Substitutions in an antibody Fv directed at an ArsR family regulator

The target is a bacterial transcriptional regulator of the ArsR family.

Target sequence: METQDVVRALSALAHESRLTLFRLLVARGPSGMAAGDIAKAIGVGPTAMSFHLKELDRAGLLRSWRDGRYIRYAVQVEGVRALLTYLTEDCCGGHPELCGEGWQPDRNLECVCEGEERHD

The site has two parts. A helical stretch presents Pro46, Thr47, Ser50 and Phe51, followed by the charged Lys54, Glu55, Asp57 and Arg58. Beside it, strands and their connecting loop present the basic Arg66 and Arg69, with Ile71 and Tyr73 offering a surface for packing.

The binder is an antibody Fv, with starting sequences: VH: QVQLQQSGPRLVRPSQTLSLTCAISGDSISNEDYVWSWIRQSPSRGLEWLGRTYGFPGTSNDYAVSVKSRITVNPDTSRNQFTLQLNSVTPEDTALYYCARGDDRDGADTFDYWGQGTLVTVSS VL: QSALTQPASVSGSPGQSITISCTGTSSDVGNDRVYSWYQQHPDKAPKVLLYDDSERASGVSSRFSGSKSGNTASLTISGLQAEDQADYHCSSGLNIYSTVFGGGTKLTVL

The predicted pose of the binder on its target:
């Protein structure tokens, strides 16, 4: 994932409605939600919802498919993992302080960070 | 009554910028229920959707791939209008241009009000 | 080569019923397209007739009806009248961003 892609993804997430809907879709899982149901759940109008979903989809953070007469959206797991990997990859360079004890990256479980103190 | 009134030049030389304006009455460009599009029509390609604006501050627009590198649609909330700018035109851009209000359906928009149309000729 | 294919022309006599088809190619977002239909008289802007495959727009005669089977939408005009002579266009989504129109069908009333 290149720096330009990361900037695009972070910019797409930098909005209250987009953060809210993104977290809703994370909780929903791979079956996703129809756009109309998302709009109802977060309380925004249909045109504003359409714009927000497209911003996240364009940034590679969502995937979409047609389900009957509706479009469903779900988190694009590969896009989210790539973003998180970019933001945390330097922790494996021996500076674990930024990753903290609460951080659990999916693909970096074997990462051994060199630092002052190790918790596990 | 919602009405869309178009204006702009009817003759444009090749390589220049085609620029059209669509003025809205009876509705607001910031109406959260609608999007605002430009559509053109030619004998060879029929109706061709070019792009839409959402009318909100800070929103990005959606454009047809065929014109994406040359098109800009600008909302102007203070004048309740939106514009089309199409750069580097060729004779293939000769068409009847319409603005339209759409009910956004994730790409399957329905256009319930149309401007009167502006025939733009691109020739030297 | 539009993503939506319509016959170039159809004709009928007053009082007959005619059907205009609109067939979409496969969509990158699934099989079930949602269609709209427009009527366009000479020198006039298109006017929406149907949306959501079969819902009539305000003020549209019940002589106009729509249906869909798979990726093919149909516009049916019953009790054909001289004023129905016009061009008819279908539209649908190309993807979640873009709208596409069919090539149009010229209806001639004999």
């Amino acid at each position: 994932m290149e720096t330009q892609d990361v900037v695009r993804a972070l910019s797409a997430l930098a909005h209250e409605s987009r953060l809210t809907l993104f977290r809703l879709l994370v909780a929903r899982g791979p079956s996703g939600m129809a756009a109309g149901d998302i709009a109802k759940a977060i309380g925004v109008g249909p045109t504003a919802m359409s714009f927000h979903l497209k911003e996240l989809d364009r940034a590679g953070l969502l995937r979409s498919w047609r389900d009957g007469r509706y479009i469903r959206y779900a988190v694009q797991v590969e896009g989210v993992r790539a973003l998180l990997t970019y933001l945390t990859e330097d922790c494996c360079g021996g500076h674990p302080e930024l990753c903290g004890e609460g951080w659990q990256p999916d693909r970096n479980l074997e990462c051994v960070c060199e630092g002052e103190e190790r918790h596990d | 009554q919602v009405q869309l009134q178009q204006s702009g030049p009817r003759l444009v030389r090749p390589s220049q910028t085609l620029s059209l304006t669509c003025a809205i009455s009876g509705d607001s460009i910031s109406n959260e229920d609608y999007v605002w599009s430009w559509i053109r029509q030619s004998p060879s390609r029929g109706l061709e959707w070019l792009g839409r604006t959402y009318g909100f501050p800070g929103t990005s627009n959606d454009y047809a791939v065929s014109v994406k590198s040359r098109i800009t649609v600008n909302p102007d909330t203070s004048r309740n209008q939106f514009t089309l700018q199409l750069n580097s035109v060729t004779p293939e851009d000769t068409a009847l241009y319409y603005c339209a209000r759409g009910d956004d359906r994730d790409g399957a928009d329905t256009f319930d009000y149309w401007g009167q149309g502006t025939l733009v000729t691109v020739s030297s | 080569q539009s993503a939506l294919t319509q016959p170039a022309s159809v004709s009928g006599s007053p009082g007959q019923s005619i059907t205009i088809s609109c067939t979409g190619t496969s969509s990158d977002v699934g099989n079930d397209r949602v269609y709209s239909w427009y009527q366009q008289h000479p020198d006039k802007a298109p006017k929406v007739l149907l949306y959501d495959d079969s819902e009539r727009a305000s003020g549209v005669s019940s002589r106009f009806s729509g249906s869909k089977s798979g990726n093919t939408a149909s516009l049916t005009i019953s009790g054909l009248q001289a004023e129905d002579q016009a061009d008819y266009h279908c539209s649908s989504g190309l993807n979640i961003y873009s709208t596409v129109f069919g090539g149009g069908t010229k209806l001639t009333v004999l």

Binder residues are labelled heavy or light, and unlabelled residues belong to the target. Numbering is sequential along each chain and follows no antibody scheme. Every structure and binding effect described here is computed, and none is measured.

In the starting model, the heavy chain covers much of the helix, with heavy Asp62 and heavy Asp104 both forming salt bridges to Lys54. The light chain lies over Arg66 and Arg69, and its CDR-L3 reaches across to Lys54 and Asp57. Each candidate carries one substitution and is compared with the template, the best design up to that point.

Introduced into the starting binder, light G93D is a predicted improvement for binding. Light Gly93, in CDR-L3, has no side chain and makes no lasting contact with the target. The aspartate forms a salt bridge with Arg66. Several contacts shift elsewhere, but the simplest interpretation is that a basic side chain on the target has acquired an acidic partner. This candidate becomes the template.

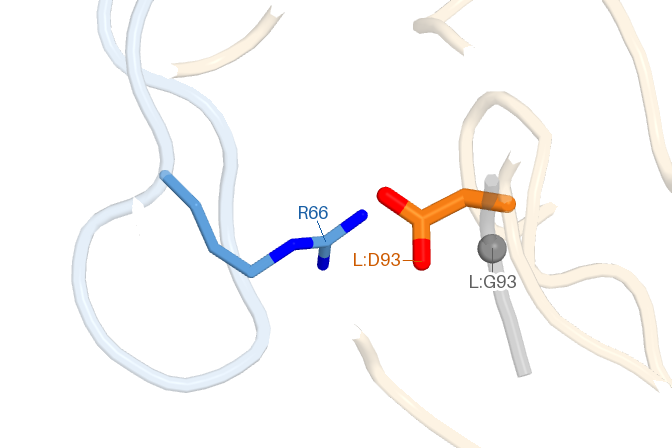
Light G93D beside Arg66, with the old side chain in gray, the new one in orange and target residues in blue, as in all the close-ups. Only one of the repeated predictions is pictured each time, with dashes for its possible hydrogen bonds; the description keeps to bonds found in a majority of the models.

Heavy E32L probably gives a worse binder, according to the prediction. Heavy Glu32, in CDR-H1, makes backbone hydrogen bonds with Thr47, and leucine keeps them, so the direct contacts do not explain the loss. Elsewhere, heavy Tyr54 stops resting against Ser50, while light Val34 gains contact with Arg69. A hydrophobic side chain may simply suit this part of the loop less well than a charged one. The template is unchanged.

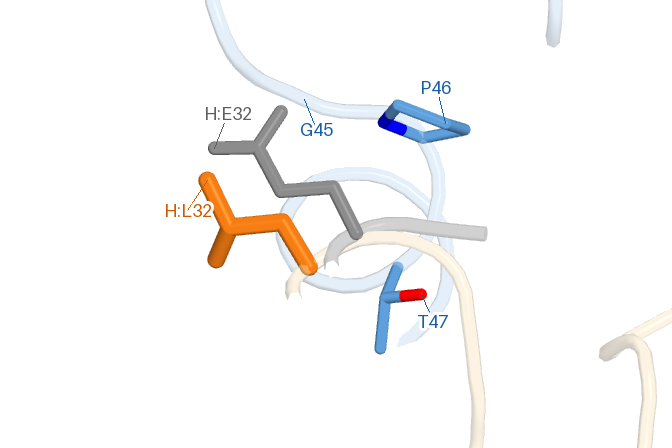
Heavy E32L with Gly45, Pro46 and Thr47 of the target.

Against the target, heavy P57G makes for a far better predicted binder. Heavy Pro57, in CDR-H2, has no stable contact, and the glycine only grazes Phe51. The larger changes lie elsewhere: heavy Asp104 gains backbone hydrogen bonds to Thr47 and Ser50, and heavy Asp33 takes over from heavy Glu32 in bonding to Thr47. Proline restricts the backbone, whereas glycine permits conformations that other residues cannot easily adopt. That freedom plausibly lets the heavy chain settle better on the helix. The substitution joins light G93D in the template.

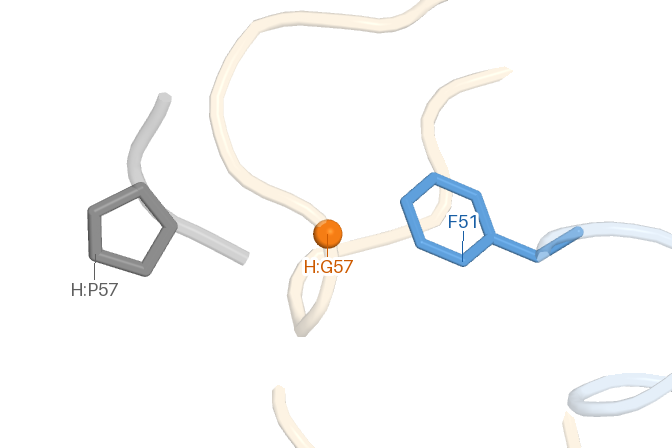
Heavy P57G near Phe51, with the old binder superimposed on the new pose.

After light D93Y, modelled binding is worse than that of the template. The tyrosine lies against Arg66, but the salt bridge made by light Asp93 is gone, and some heavy chain contacts are exchanged for others. An aromatic ring can interact favorably with arginine. Here, however, aspartate outperforms both glycine and tyrosine, which suggests that charge matters more than filling the space. Light Asp93 stays.

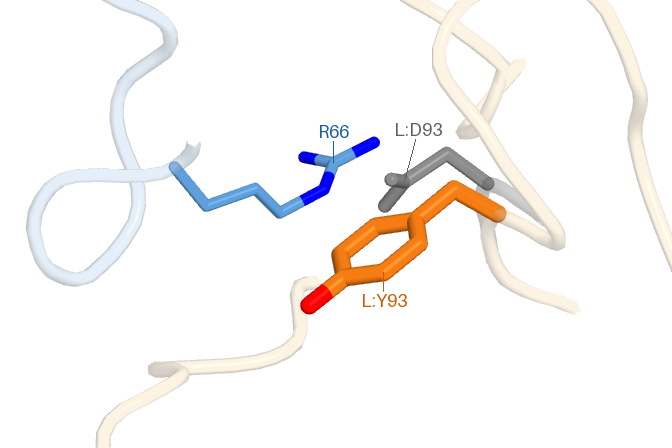
Light D93Y beside Arg66.

Light V34P is computed to bring a probable gain in affinity. Light Val34, in CDR-L1, rests against Arg69, whereas proline makes only a glancing contact with it. Other residues of the loop become more involved: light Asp28 gains a backbone hydrogen bond to Arg66, and light Arg33 now lies against Arg66 despite their like charges. Proline may hold the loop in a shape that presents these residues well. Backbone restraint, apparently costly at heavy position 57, can thus be useful in another loop. This candidate is the new template.

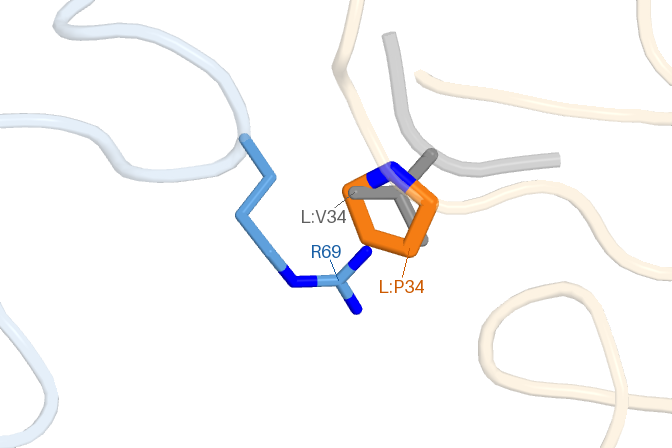
Light V34P beside Arg69.

Predicted binding remains comparable after light D53L. Light Asp53, in CDR-L2, forms a salt bridge with Arg69, and leucine has no persistent contact. The close approach of light Lys68 to Arg69 also disappears, so the loss of an attraction may be offset by the loss of a repulsion. Light Asp52 also remains as a partner for Arg69. The template keeps its aspartate.

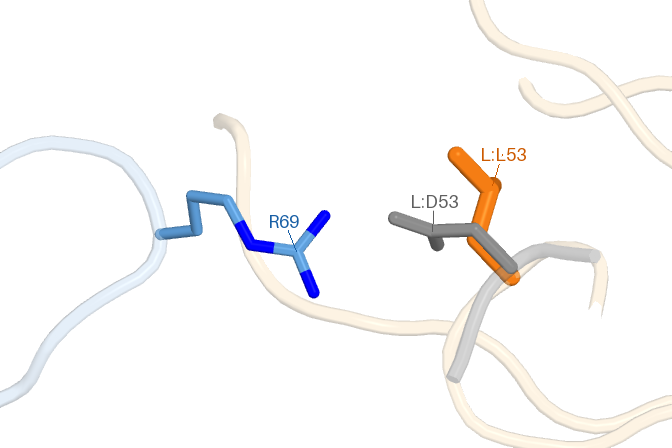
Light D53L beside Arg69.

Placed in the template, light R33Y is a predicted setback. Light Arg33, in CDR-L1, lies against Arg66 and Ile71 and hydrogen bonds to the backbone of Arg69. Tyrosine removes the like-charge pairing and both packs against and hydrogen bonds to Arg66, but it gives up the Ile71 and Arg69 contacts. The reach of the arginine appears to be worth more than its repulsion costs, and it is retained.

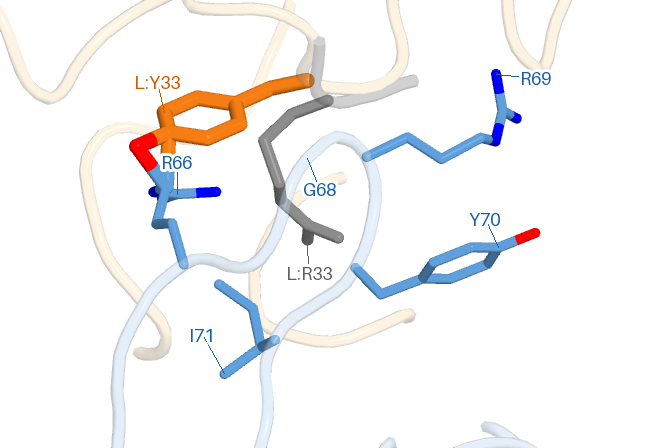
Light R33Y among Arg66, Gly68, Arg69, Tyr70 and Ile71.

The candidate with heavy D106N is expected to be a worse binder. Heavy Asp106, in CDR-H3, makes a backbone hydrogen bond to Ser50, rests against Ile71 and hydrogen bonds to Tyr73. Asparagine, nearly identical in shape, preserves all of this, although light Asp28 and light Arg33 lose contacts with Arg66 as light Asn31 gains one. The local contacts leave the result unexplained, but the negative charge may be useful in so basic a site. The substitution is not kept.

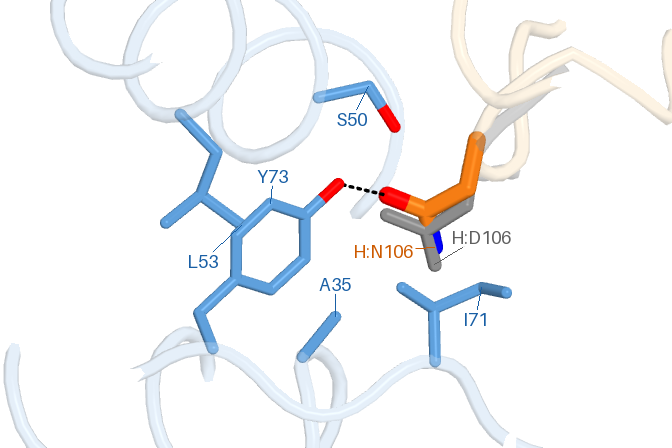
Heavy D106N with Ala35, Ser50, Leu53, Ile71 and Tyr73.

Light Y97Q makes for a far worse binder in the model. Light Tyr97, in CDR-L3, packs against Lys54 and Arg58 and hydrogen bonds to Asp57 and the backbone of Arg58. Glutamine merely brushes Lys54, and the adjacent light Ile96 loses its packing against Lys54 and Asp57. Glutamine can form hydrogen bonds, but this position seems to need the broad, rigid ring, which offers a surface to long side chains while holding a hydroxyl in place. The tyrosine remains.

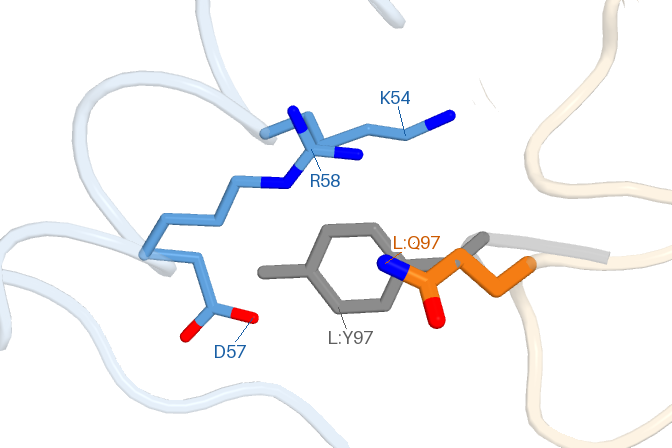
Light Y97Q with Lys54, Asp57 and Arg58.

With light S27K, computed binding is on par with that of the template. Light Ser27, in CDR-L1, scarcely reaches Arg66, and lysine makes no regular contact. Light Ile96 loses its packing against Tyr73 without evident cost. The added positive charge is probably tolerated because it sits at the edge of the interface. The template stays as it is.

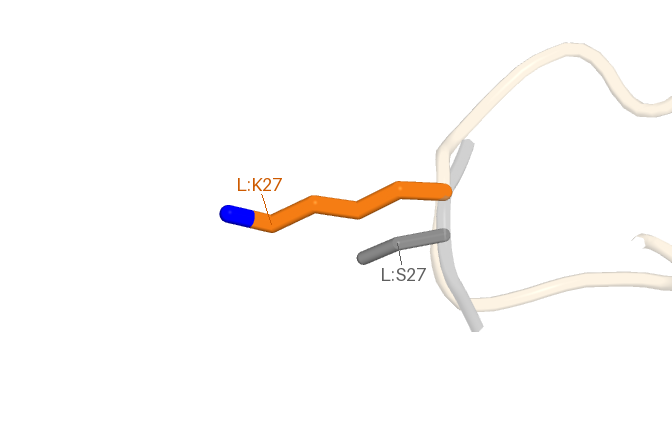
Light S27K, with no target residue close enough to be drawn.

For heavy D104S, the prediction is a large loss in affinity. Heavy Asp104, in CDR-H3, forms a salt bridge with Lys54, lies against Ser50 and makes backbone hydrogen bonds to Thr47 and Ser50. Serine bonds only to Thr47. The losses extend to the bond between heavy Asp106 and Ser50 and even to the salt bridge between light Asp93 and Arg66. Heavy Asp104 therefore appears to help position the whole Fv, and it is kept.

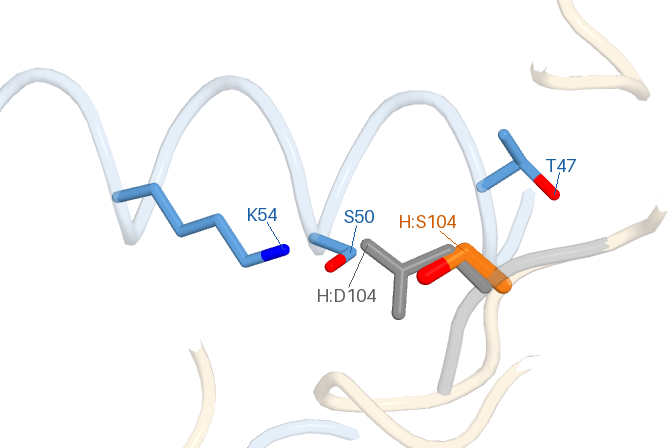
Heavy D104S with Thr47, Ser50 and Lys54.

Modelled binding stays about the same after light S27Q. Glutamine, like serine, makes only marginal contact with Arg66, and nothing changes elsewhere. With serine, lysine and glutamine all faring alike, this side chain seems to contribute little. The template retains light Ser27.

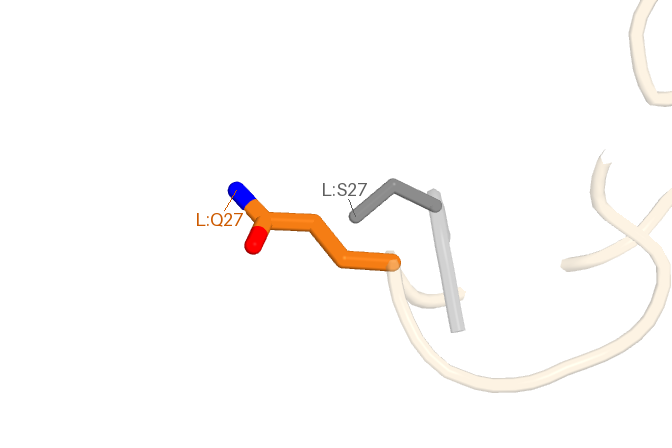
Light S27Q, with no target residue near enough to appear.

Introduced into the template, heavy D106I is a setback for predicted binding. Isoleucine packs against Ser50, Ile71 and Tyr73 but lacks the aspartate's hydrogen bonds to Ser50 and Tyr73. Heavy Arg105 and light Ile96 also lose some packing. Asparagine keeps those hydrogen bonds and still falls short, so the missing charge is a plausible cause common to both results. Heavy Asp106 stays.

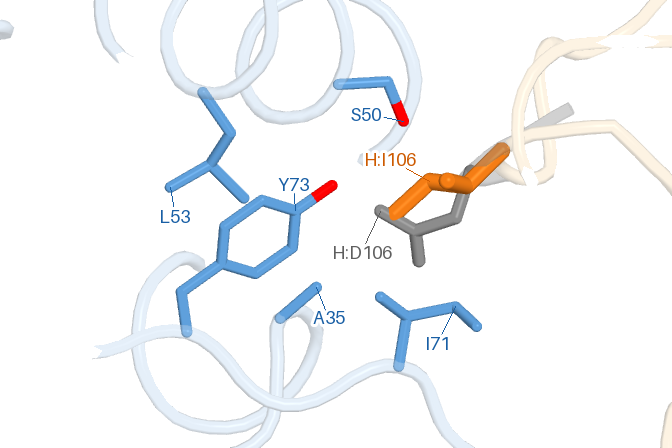
Heavy D106I with Ala35, Ser50, Leu53, Ile71 and Tyr73.

After heavy G57P, which restores the starting residue, predicted binding is far worse than that of the template. The faint contact of glycine with Phe51 disappears. Heavy Ser60 and heavy Asp62 lose their packing against Phe51 and Lys54, respectively, and heavy Asp104 trades its backbone hydrogen bond to Ser50 for a side-chain one. New contacts from heavy Thr59 and light Ile96 evidently do not compensate. The reversal agrees with the forward substitution and supports the inference that this position acts through loop conformation. Glycine is retained.

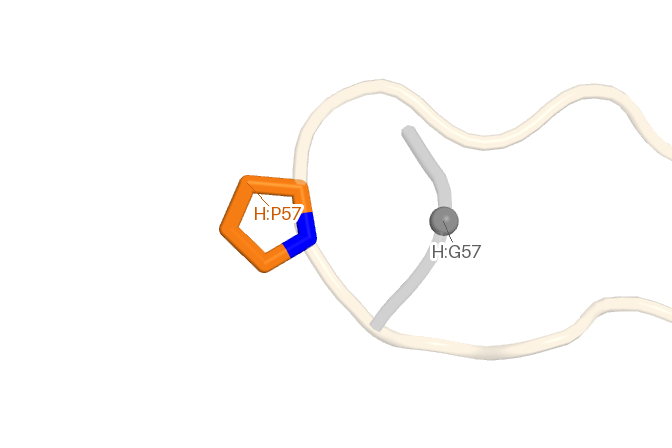
Heavy G57P, with the old binder superimposed on the new pose and no target residue close enough to be drawn.

The best design overall carries light G93D, heavy P57G and light V34P, and it is predicted to bind far better than the starting Fv.

Final sequences: VH: QVQLQQSGPRLVRPSQTLSLTCAISGDSISNEDYVWSWIRQSPSRGLEWLGRTYGFGGTSNDYAVSVKSRITVNPDTSRNQFTLQLNSVTPEDTALYYCARGDDRDGADTFDYWGQGTLVTVSS VL: QSALTQPASVSGSPGQSITISCTGTSSDVGNDRPYSWYQQHPDKAPKVLLYDDSERASGVSSRFSGSKSGNTASLTISGLQAEDQADYHCSSDLNIYSTVFGGGTKLTVL

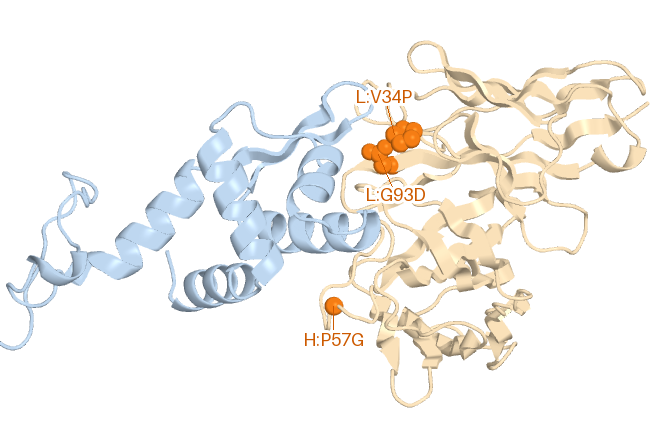
The final complex, with the target in pale blue, the binder in pale orange and the side chains that differ from the start as orange spheres.

Against this target, the predictions favor acidic side chains facing the basic site: heavy Asp104 at Lys54, light Asp93 at Arg66, and heavy Asp106 near Ser50 and Tyr73. Heavy Asp62 and light Asp52 supply further salt bridges, and heavy Tyr54, heavy Phe56 and light Ile96 supply packing, although no candidate tests them. The predictions also favor tyrosine at light position 97, against Lys54, Asp57 and Arg58, and arginine at light position 33, reaching Ile71 and the Arg69 backbone. Two positions with little direct contact appear to matter through loop shape, with glycine preferred at heavy 57 and proline at light 34.

The changes to avoid are proline at heavy 57, removal of the charge at heavy 104, heavy 106 or light 93, and loss of the ring at light 97. Tyrosine at light 33 and leucine at heavy 32 are also disfavored. Light positions 27 and 53 accept the substitutions tried with little predicted effect.